Interface edits in an antibody Fv directed at a Vibrionales integrase catalytic domain-containing protein

The surface covered by the antibody Fv consisted mainly of β-strands, together with adjoining loops and a short stretch of helix, on an integrase catalytic domain-containing protein from Vibrionales. It presented aliphatic side chains alongside charged and polar ones. All structures and binding outcomes described here were computed, not measured.

Target sequence: MLRTIGVIFVSVMLNGCQTSPVESNWLADYRATVISSQLPQELGSVTLVDAKSKANIVTLIFVKKKTLDMDSLIEQVAVSFCDNTEIRLLLESGISYRIITLGKNKIVENLNVISLTQCPH

Starting Fv: VH: QVQLQESGPGLVKPSQTLSLTCSFSGFLFNDRYQVAGWIRQPSGKGLEWLAHIWVSGSANYNPSLKSRLTISKDTSKNQVSLKITSVTAADTAVYFCARSYIDDPKDASWGQGTLVTVSS VL: DIQMTQSTSSLSASVGDRVTITCRASQSVSGALNWYQQKPGKAVKLLIYWASQLASGVPSRFSGSGSGTDYTLTISSLQQEDFATYFCQQDYFKPYTFGQGTKLEIK

Predicted complex (target, then binder):
């Protein structure tokens, strides 16, 4: 079974990374801006089409190209986020990721969250 | 003017199925970021989220009630409905529908609620 | 499930007072925290979403703050129409859950 999909998502989330986590209240804005500047991003069966922030939440908007179990996919991505040192520090600073999934017609089908509370340790 | 109107049976006997309908006016339930759902409040108690449905038809349920709940939409009637099977006195509550936009919740709206009593 | 606790069930204050209502989550909700106002016989009204964002039509005397597990709603200068019950709600993890409410009584 392919267990590398979380690694692919981690790579996208780290693009353009080199920020000091001094103030968490604007850190989400900076991360969303960096990610947004590189959109759209093709990630196999999904395309990342937008990145936004509000408070400490980074919202990522994906479009599915085919039927996917997004709950299971995001569960795998969350494990990879927890295992990546830089992303884990962002989660520990209070950042969370809000995942909006659009279907082929670009209508919302699901919402998931990735946060520190999903990390096993 | 945006309005949500709950419609329900008022009185339901134990073990029966409770059916609720939320009718929308002043907007269509057709925006790709819209979500609509049901919340209930027993008398003098807190609010309990039951379910929501996206314009896509995808739905999520409160796990504590999931086996008894069905949420659905009818786009042509501009309505969202909830069914609760095998009701008991614990299902007596005011039932609210609500809608929001997950990309910009600032205009979230609730109905006034409809009382449902489960009694013999 | 994430439990939301409003430790004060009832609060009395005078018109013009600054009022603070608190809400605590059993685990972090990362700012996915809403505040609602409920008045008898009326639809529930969204006041604050995402911890600090003012909903449409809500007076600027209302504000929200907090992060992690601890959140507050503040009314900077209490008005007669602010007599109501106030609920916090997390929309971070399903099931979405509400605090038990704080009834604000104006002296």

Binder residues carry the prefix H: (heavy chain) or L: (light chain), and target residues have no prefix. Numbering is sequential along each chain and follows no antibody scheme. Each candidate was made from and compared with the best design at that point, called the parent.

The interaction made by the candidate with H:Arg32Leu and L:Gly31Tyr was predicted to lose much of its strength against the parent. H:Arg32, in CDR-H1, had rested against Lys106 and Ile107 and shared a backbone hydrogen bond with Val108, while L:Gly31 had grazed Ile57. No reliable bound model emerged. Leucine may have lacked the reach of arginine, or tyrosine may have crowded the glycine site.

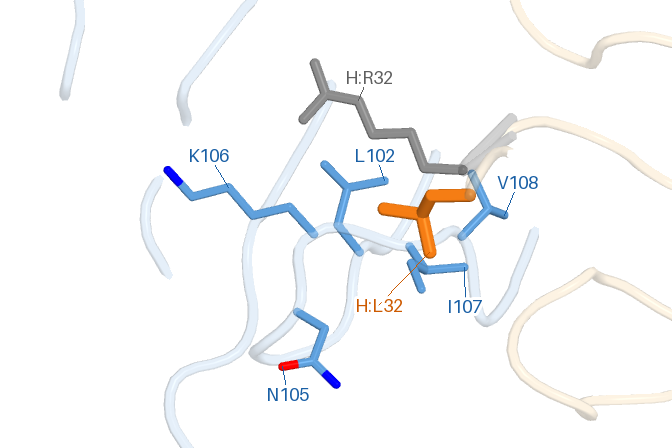
H:Arg32Leu, overlaid on the parent pose near Lys106, Ile107 and Val108, with the old side chain gray, the new one orange and target residues blue. Here and below, any dashes link polar atoms that lie close in one sampled model; a bond that most other predictions lack is treated as absent in the text.

With the parent as the baseline, L:Ser30Asp and L:Tyr96Leu lowered predicted affinity. Both original residues had made only glancing contact, L:Ser30 in CDR-L1 with Ile57 and Ser96, and L:Tyr96 in CDR-L3 with Leu111. The candidate could not be placed with confidence, and such light contacts did not explain the loss.

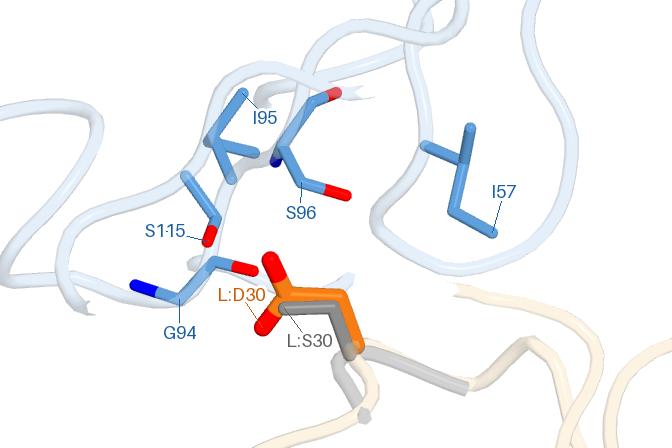
L:Ser30Asp, overlaid on the parent pose near Ile57, Ser96 and Ser115.

The computed effect of H:Arg32Glu and H:Tyr33Phe on binding, judged against the parent, was a reduction. The first edit reversed the charge beside Lys106 and Ile107, and the second removed the hydroxyl from a ring lying on Ile61 and Val108. Glutamate near a lysine might seem attractive, but the pair gave no dependable pose in which to examine that idea.

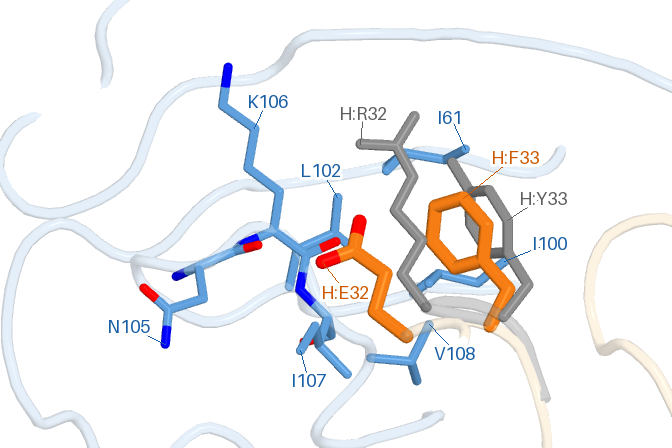
H:Arg32Glu and H:Tyr33Phe, overlaid on the parent pose near Ile61, Lys106, Ile107 and Val108.

In the calculations, H:Tyr33Leu with L:Gly31Met appeared to compromise binding severely. The aromatic ring covering Ile61 and Val108 gave way to a smaller branched group, and a side chain was added next to Ile57. The bound arrangement was uncertain. Both candidates replacing L:Gly31 had fared very poorly, which suggested limited room there, although each also altered CDR-H1.

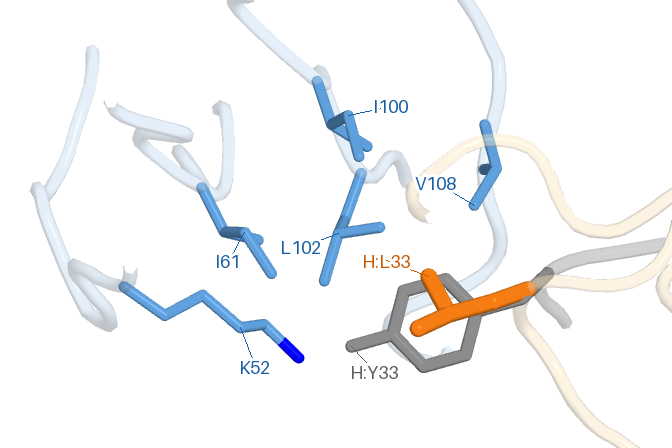
H:Tyr33Leu beside Ile61, Ile100, Leu102 and Val108.

The candidate with H:Tyr33Phe and H:Asn60Ile was set against the parent, and its predicted binding was inferior. Phenylalanine retained a ring at the position facing Ile61 and Val108, while isoleucine replaced a CDR-H2 amide that had only brushed Asn110. Each edit removed a polar group, but without a trustworthy model neither could be singled out.

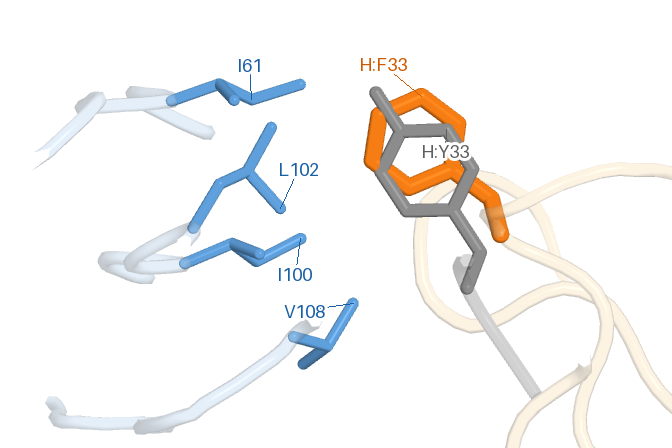
H:Tyr33Phe beside Ile61, Ile100, Leu102 and Val108.

The modelled interaction of the candidate with L:Ser28Tyr and L:Lys94Val lost strength against the parent. L:Ser28 had been in marginal contact with Thr117, whereas L:Lys94 in CDR-L3 had hydrogen-bonded to the backbone of Leu111. A valine side chain cannot donate such a bond, a plausible cost, though the new contacts could not be established.

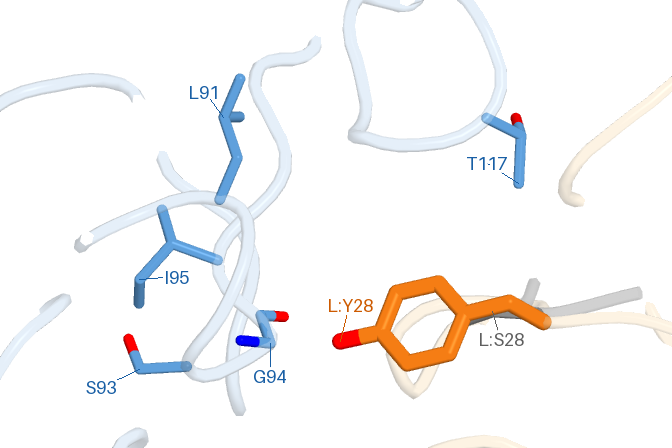
L:Ser28Tyr near Gly94, Ile95 and Thr117.

Taking the parent as the baseline, H:Tyr33His and L:Ser28Tyr lowered the expected affinity. Histidine offered a smaller, more polar ring to the hydrophobic Ile61 and Val108, which may have suited them poorly. The bulky tyrosine near Thr117 could equally have been responsible, and the pose remained unresolved.

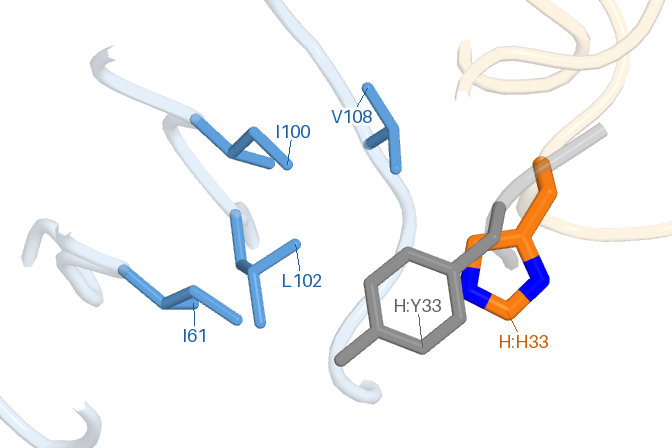
H:Tyr33His beside Ile61, Ile100, Leu102 and Val108.

The predicted effect of L:Ala32His on binding was a large improvement over the parent. Alanine at this CDR-L1 position had made no consistent contact. Histidine reached Ile57, Ser96, Arg98 and Val113 and hydrogen-bonded to Ser96, and the backbone of L:Ser30 gained a bond to Asn56. The imidazole probably suited this mixed patch by supplying both a flat packing face and a polar nitrogen. The edit was carried forward.

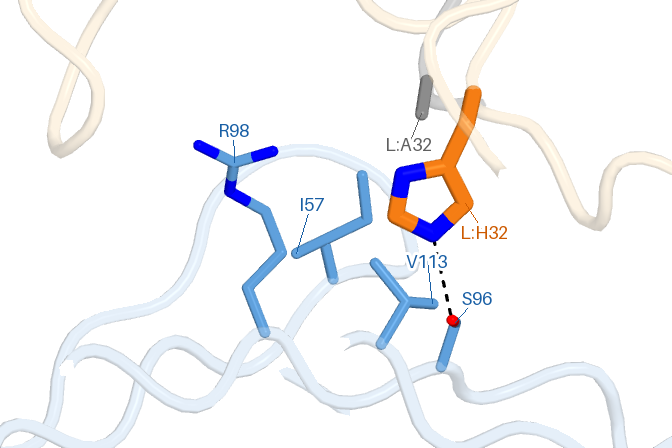
L:Ala32His among Ile57, Ser96, Arg98 and Val113.

According to the predictions, H:Arg32Ile with L:Trp50Glu appeared to compromise binding greatly. A short branched residue replaced the arginine along Lys106 and Ile107, and CDR-L2 lost an indole that had lain against Lys54, Ile57 and Arg98. No credible pose was obtained. Any attraction between glutamate and the basic residues seemed insufficient to offset the two replacements.

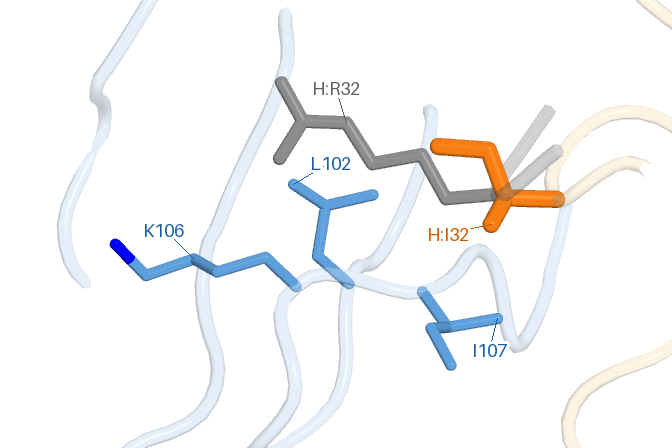
H:Arg32Ile near Leu102, Lys106 and Ile107.

When the H:Tyr33Trp candidate was set against the parent, its computed binding was essentially indistinguishable. The larger ring kept Ile61 and Val108 and added Ile100 and Leu102, but the salt bridge between H:Asp103 and Lys52 disappeared. The gain and loss may have cancelled, and the parent was retained.

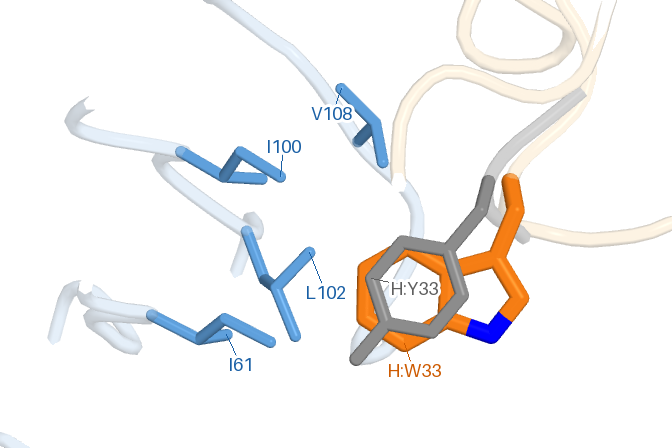
H:Tyr33Trp beside Ile61, Ile100, Leu102 and Val108.

The interaction made by the H:Arg32Trp candidate was predicted to be far weaker than that of the parent. Tryptophan lay on Leu102 and Val108, giving up Lys106, Ile107 and the backbone bond to Val108. H:Tyr33 also lost Ile61 and Val108, and H:Val55 lost Ile107. The indole seemed to disrupt the surrounding heavy-chain contacts, outweighing a regained bond from L:Lys94 to the Leu111 backbone.

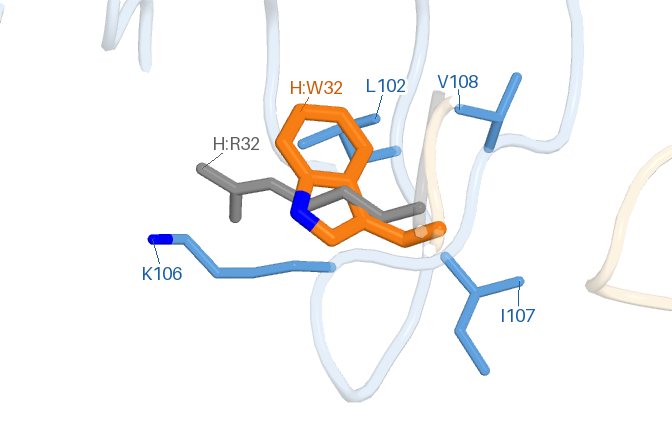
H:Arg32Trp near Leu102, Lys106, Ile107 and Val108.

Relative to the parent, L:Ser52Pro lowered modelled affinity. Serine had scarcely met Ala55, and proline settled against it, so the contacts did not account for the result. Proline restricts the backbone and removes an amide hydrogen, either of which might have disfavored this part of CDR-L2.

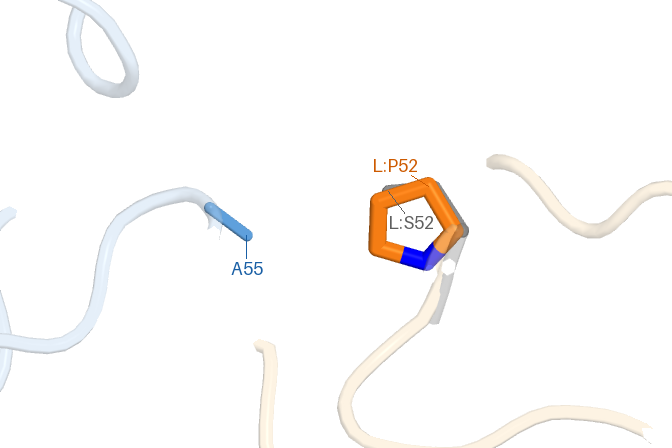
L:Ser52Pro next to Ala55.

The computed effect of H:Ser56Met and L:Tyr92His, judged against the parent, was neutral. Methionine stayed on Ile107 but lacked the serine's bond to the Val108 backbone. Histidine preserved the tyrosine's contacts with Val113 and Ser115, though not its bond to Thr117. Elsewhere, H:Asp103 gained packing against Lys52, H:Arg32 and H:Val55 left Ile107, and H:Arg32 lost its backbone bond to Val108. Why these losses cost so little was unclear, and neither edit was kept.

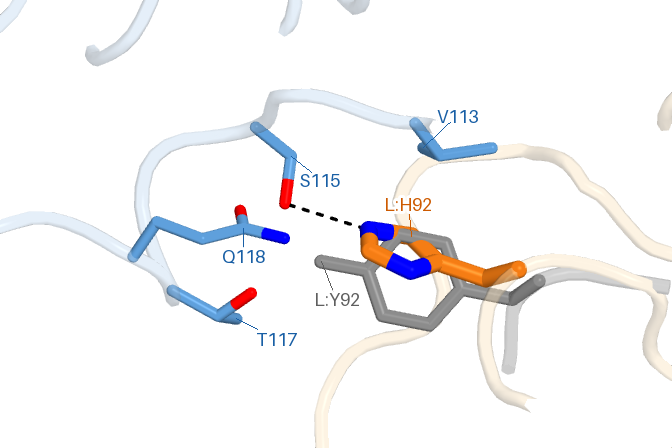
L:Tyr92His near Val113, Ser115, Thr117 and Gln118.

In the modelling, H:Trp54Leu with L:Tyr92Leu appeared to boost binding. In CDR-H2, leucine kept Val108 and exchanged Leu111 for Glu109. In CDR-L3, leucine lay against Val113 and Thr117, without the tyrosine's hydrogen bonds to Ser115 and Thr117. A smaller nonpolar group may have fitted one or both sites more easily, although the contributions were not separated. Both edits were carried forward.

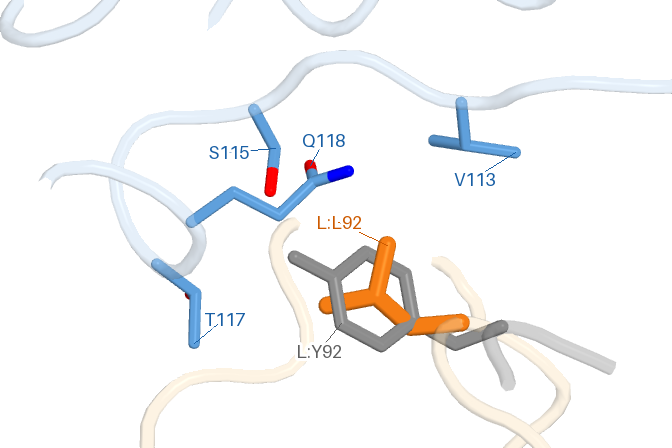
L:Tyr92Leu near Val113, Ser115, Thr117 and Gln118.

The H:Arg32Gln candidate was compared with the parent, and its predicted binding was inferior. Glutamine only skimmed Leu102, Lys106, Ile107 and Val108, losing the arginine's packing and backbone bond. H:Ile102 gained contact with Val108, while L:His32 lost its packing against Ser96. This single edit suggested that a shorter, neutral side chain could not lie along the target loop as arginine did.

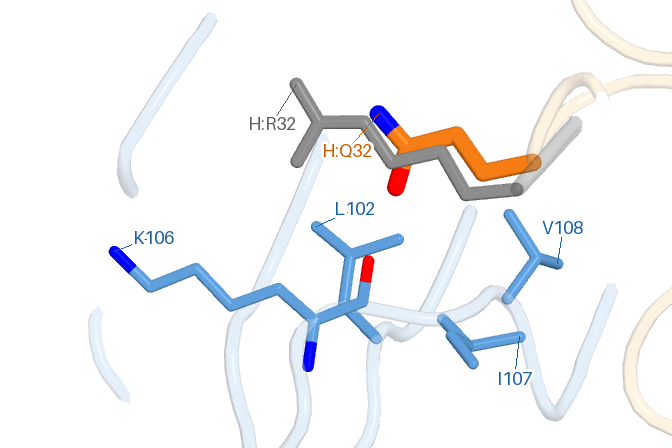
H:Arg32Gln near Leu102, Lys106, Ile107 and Val108.

The interaction made by the candidate with H:Leu54Phe and H:Ile102Ala gained predicted strength over the parent. Phenylalanine kept Val108 but not Glu109. In CDR-H3, alanine retained the backbone bond to Arg98 and the contact with Ile100, and met Val108 in place of Leu111. H:Ser56 shifted from Glu109 to Ile107, H:Ser58 took up Glu109, and L:Lys94 bonded to the Leu111 backbone. Redistributing bulk may have let the loops seat better, but neither edit was tested alone. Both were carried forward.

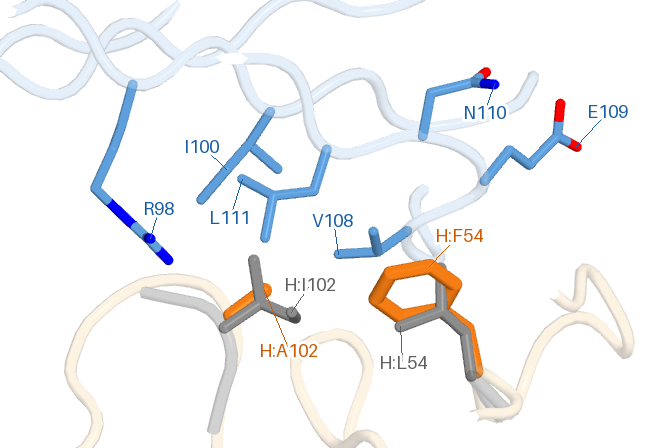
H:Ile102Ala and H:Leu54Phe with Arg98, Ile100, Val108, Glu109 and Leu111.

With the parent as the baseline, H:Arg32Glu and L:His32Glu lowered computed affinity. H:Glu32 kept Ile107 and the backbone bond to Val108 but lost Lys106. L:Glu32 stayed against Ile57 and Val113 and formed a salt bridge with Arg98, but no longer engaged Ser96, and L:Ser30 gained a bond to Ser115. The new polar interactions apparently did not repay the lost contacts or the cost of stripping water from the carboxylates.

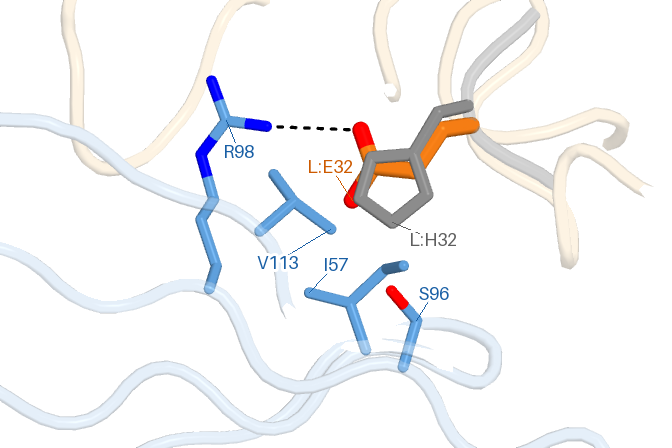
L:His32Glu among Ile57, Ser96, Arg98 and Val113.

The best design overall differed from the start by H:Trp54Phe, H:Ile102Ala, L:Ala32His and L:Tyr92Leu. It was predicted to bind far better than the starting Fv, and its interface was modelled with confidence.

Final Fv: VH: QVQLQESGPGLVKPSQTLSLTCSFSGFLFNDRYQVAGWIRQPSGKGLEWLAHIFVSGSANYNPSLKSRLTISKDTSKNQVSLKITSVTAADTAVYFCARSYADDPKDASWGQGTLVTVSS VL: DIQMTQSTSSLSASVGDRVTITCRASQSVSGHLNWYQQKPGKAVKLLIYWASQLASGVPSRFSGSGSGTDYTLTISSLQQEDFATYFCQQDLFKPYTFGQGTKLEIK

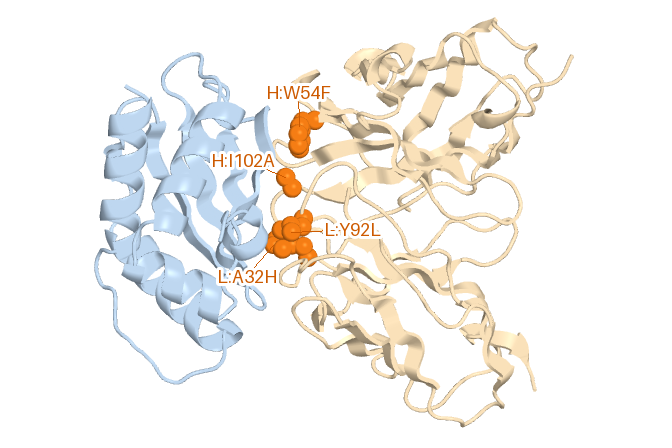
The whole final complex, with the target pale blue, the binder pale orange and the side chains that differ from the start as orange spheres.

The predictions favored a binder that engaged both the Lys106–Val108 loop and the neighbouring strands. The clearest preferences were for L:His32, a compact ring able to pack among Ile57, Arg98 and Val113 while bonding to Ser96, and for H:Arg32, whose long side chain lay along Lys106 and Ile107. Tyrosine and tryptophan served about equally at H:33, over Ile61 and Val108. Paired edits supported nonpolar residues smaller than the starting ones, namely H:Phe54 on Val108, H:Ala102 on Ile100 and L:Leu92 on Val113. The favored model also included L:Trp50 across Lys54, Ile57 and Arg98, the bond from L:Lys94 to the Leu111 backbone, and salt bridges from H:Asp103 to Lys52 and H:Asp104 to Lys54, although none was tested in isolation.

The predictions disfavored replacing H:Arg32 and placing proline at L:52. On the weaker evidence of paired edits, they also argued against bulk at L:28 or L:31, smaller residues at H:33, valine at L:94, and glutamate in place of the rings at L:32 and L:50, even with basic target residues nearby.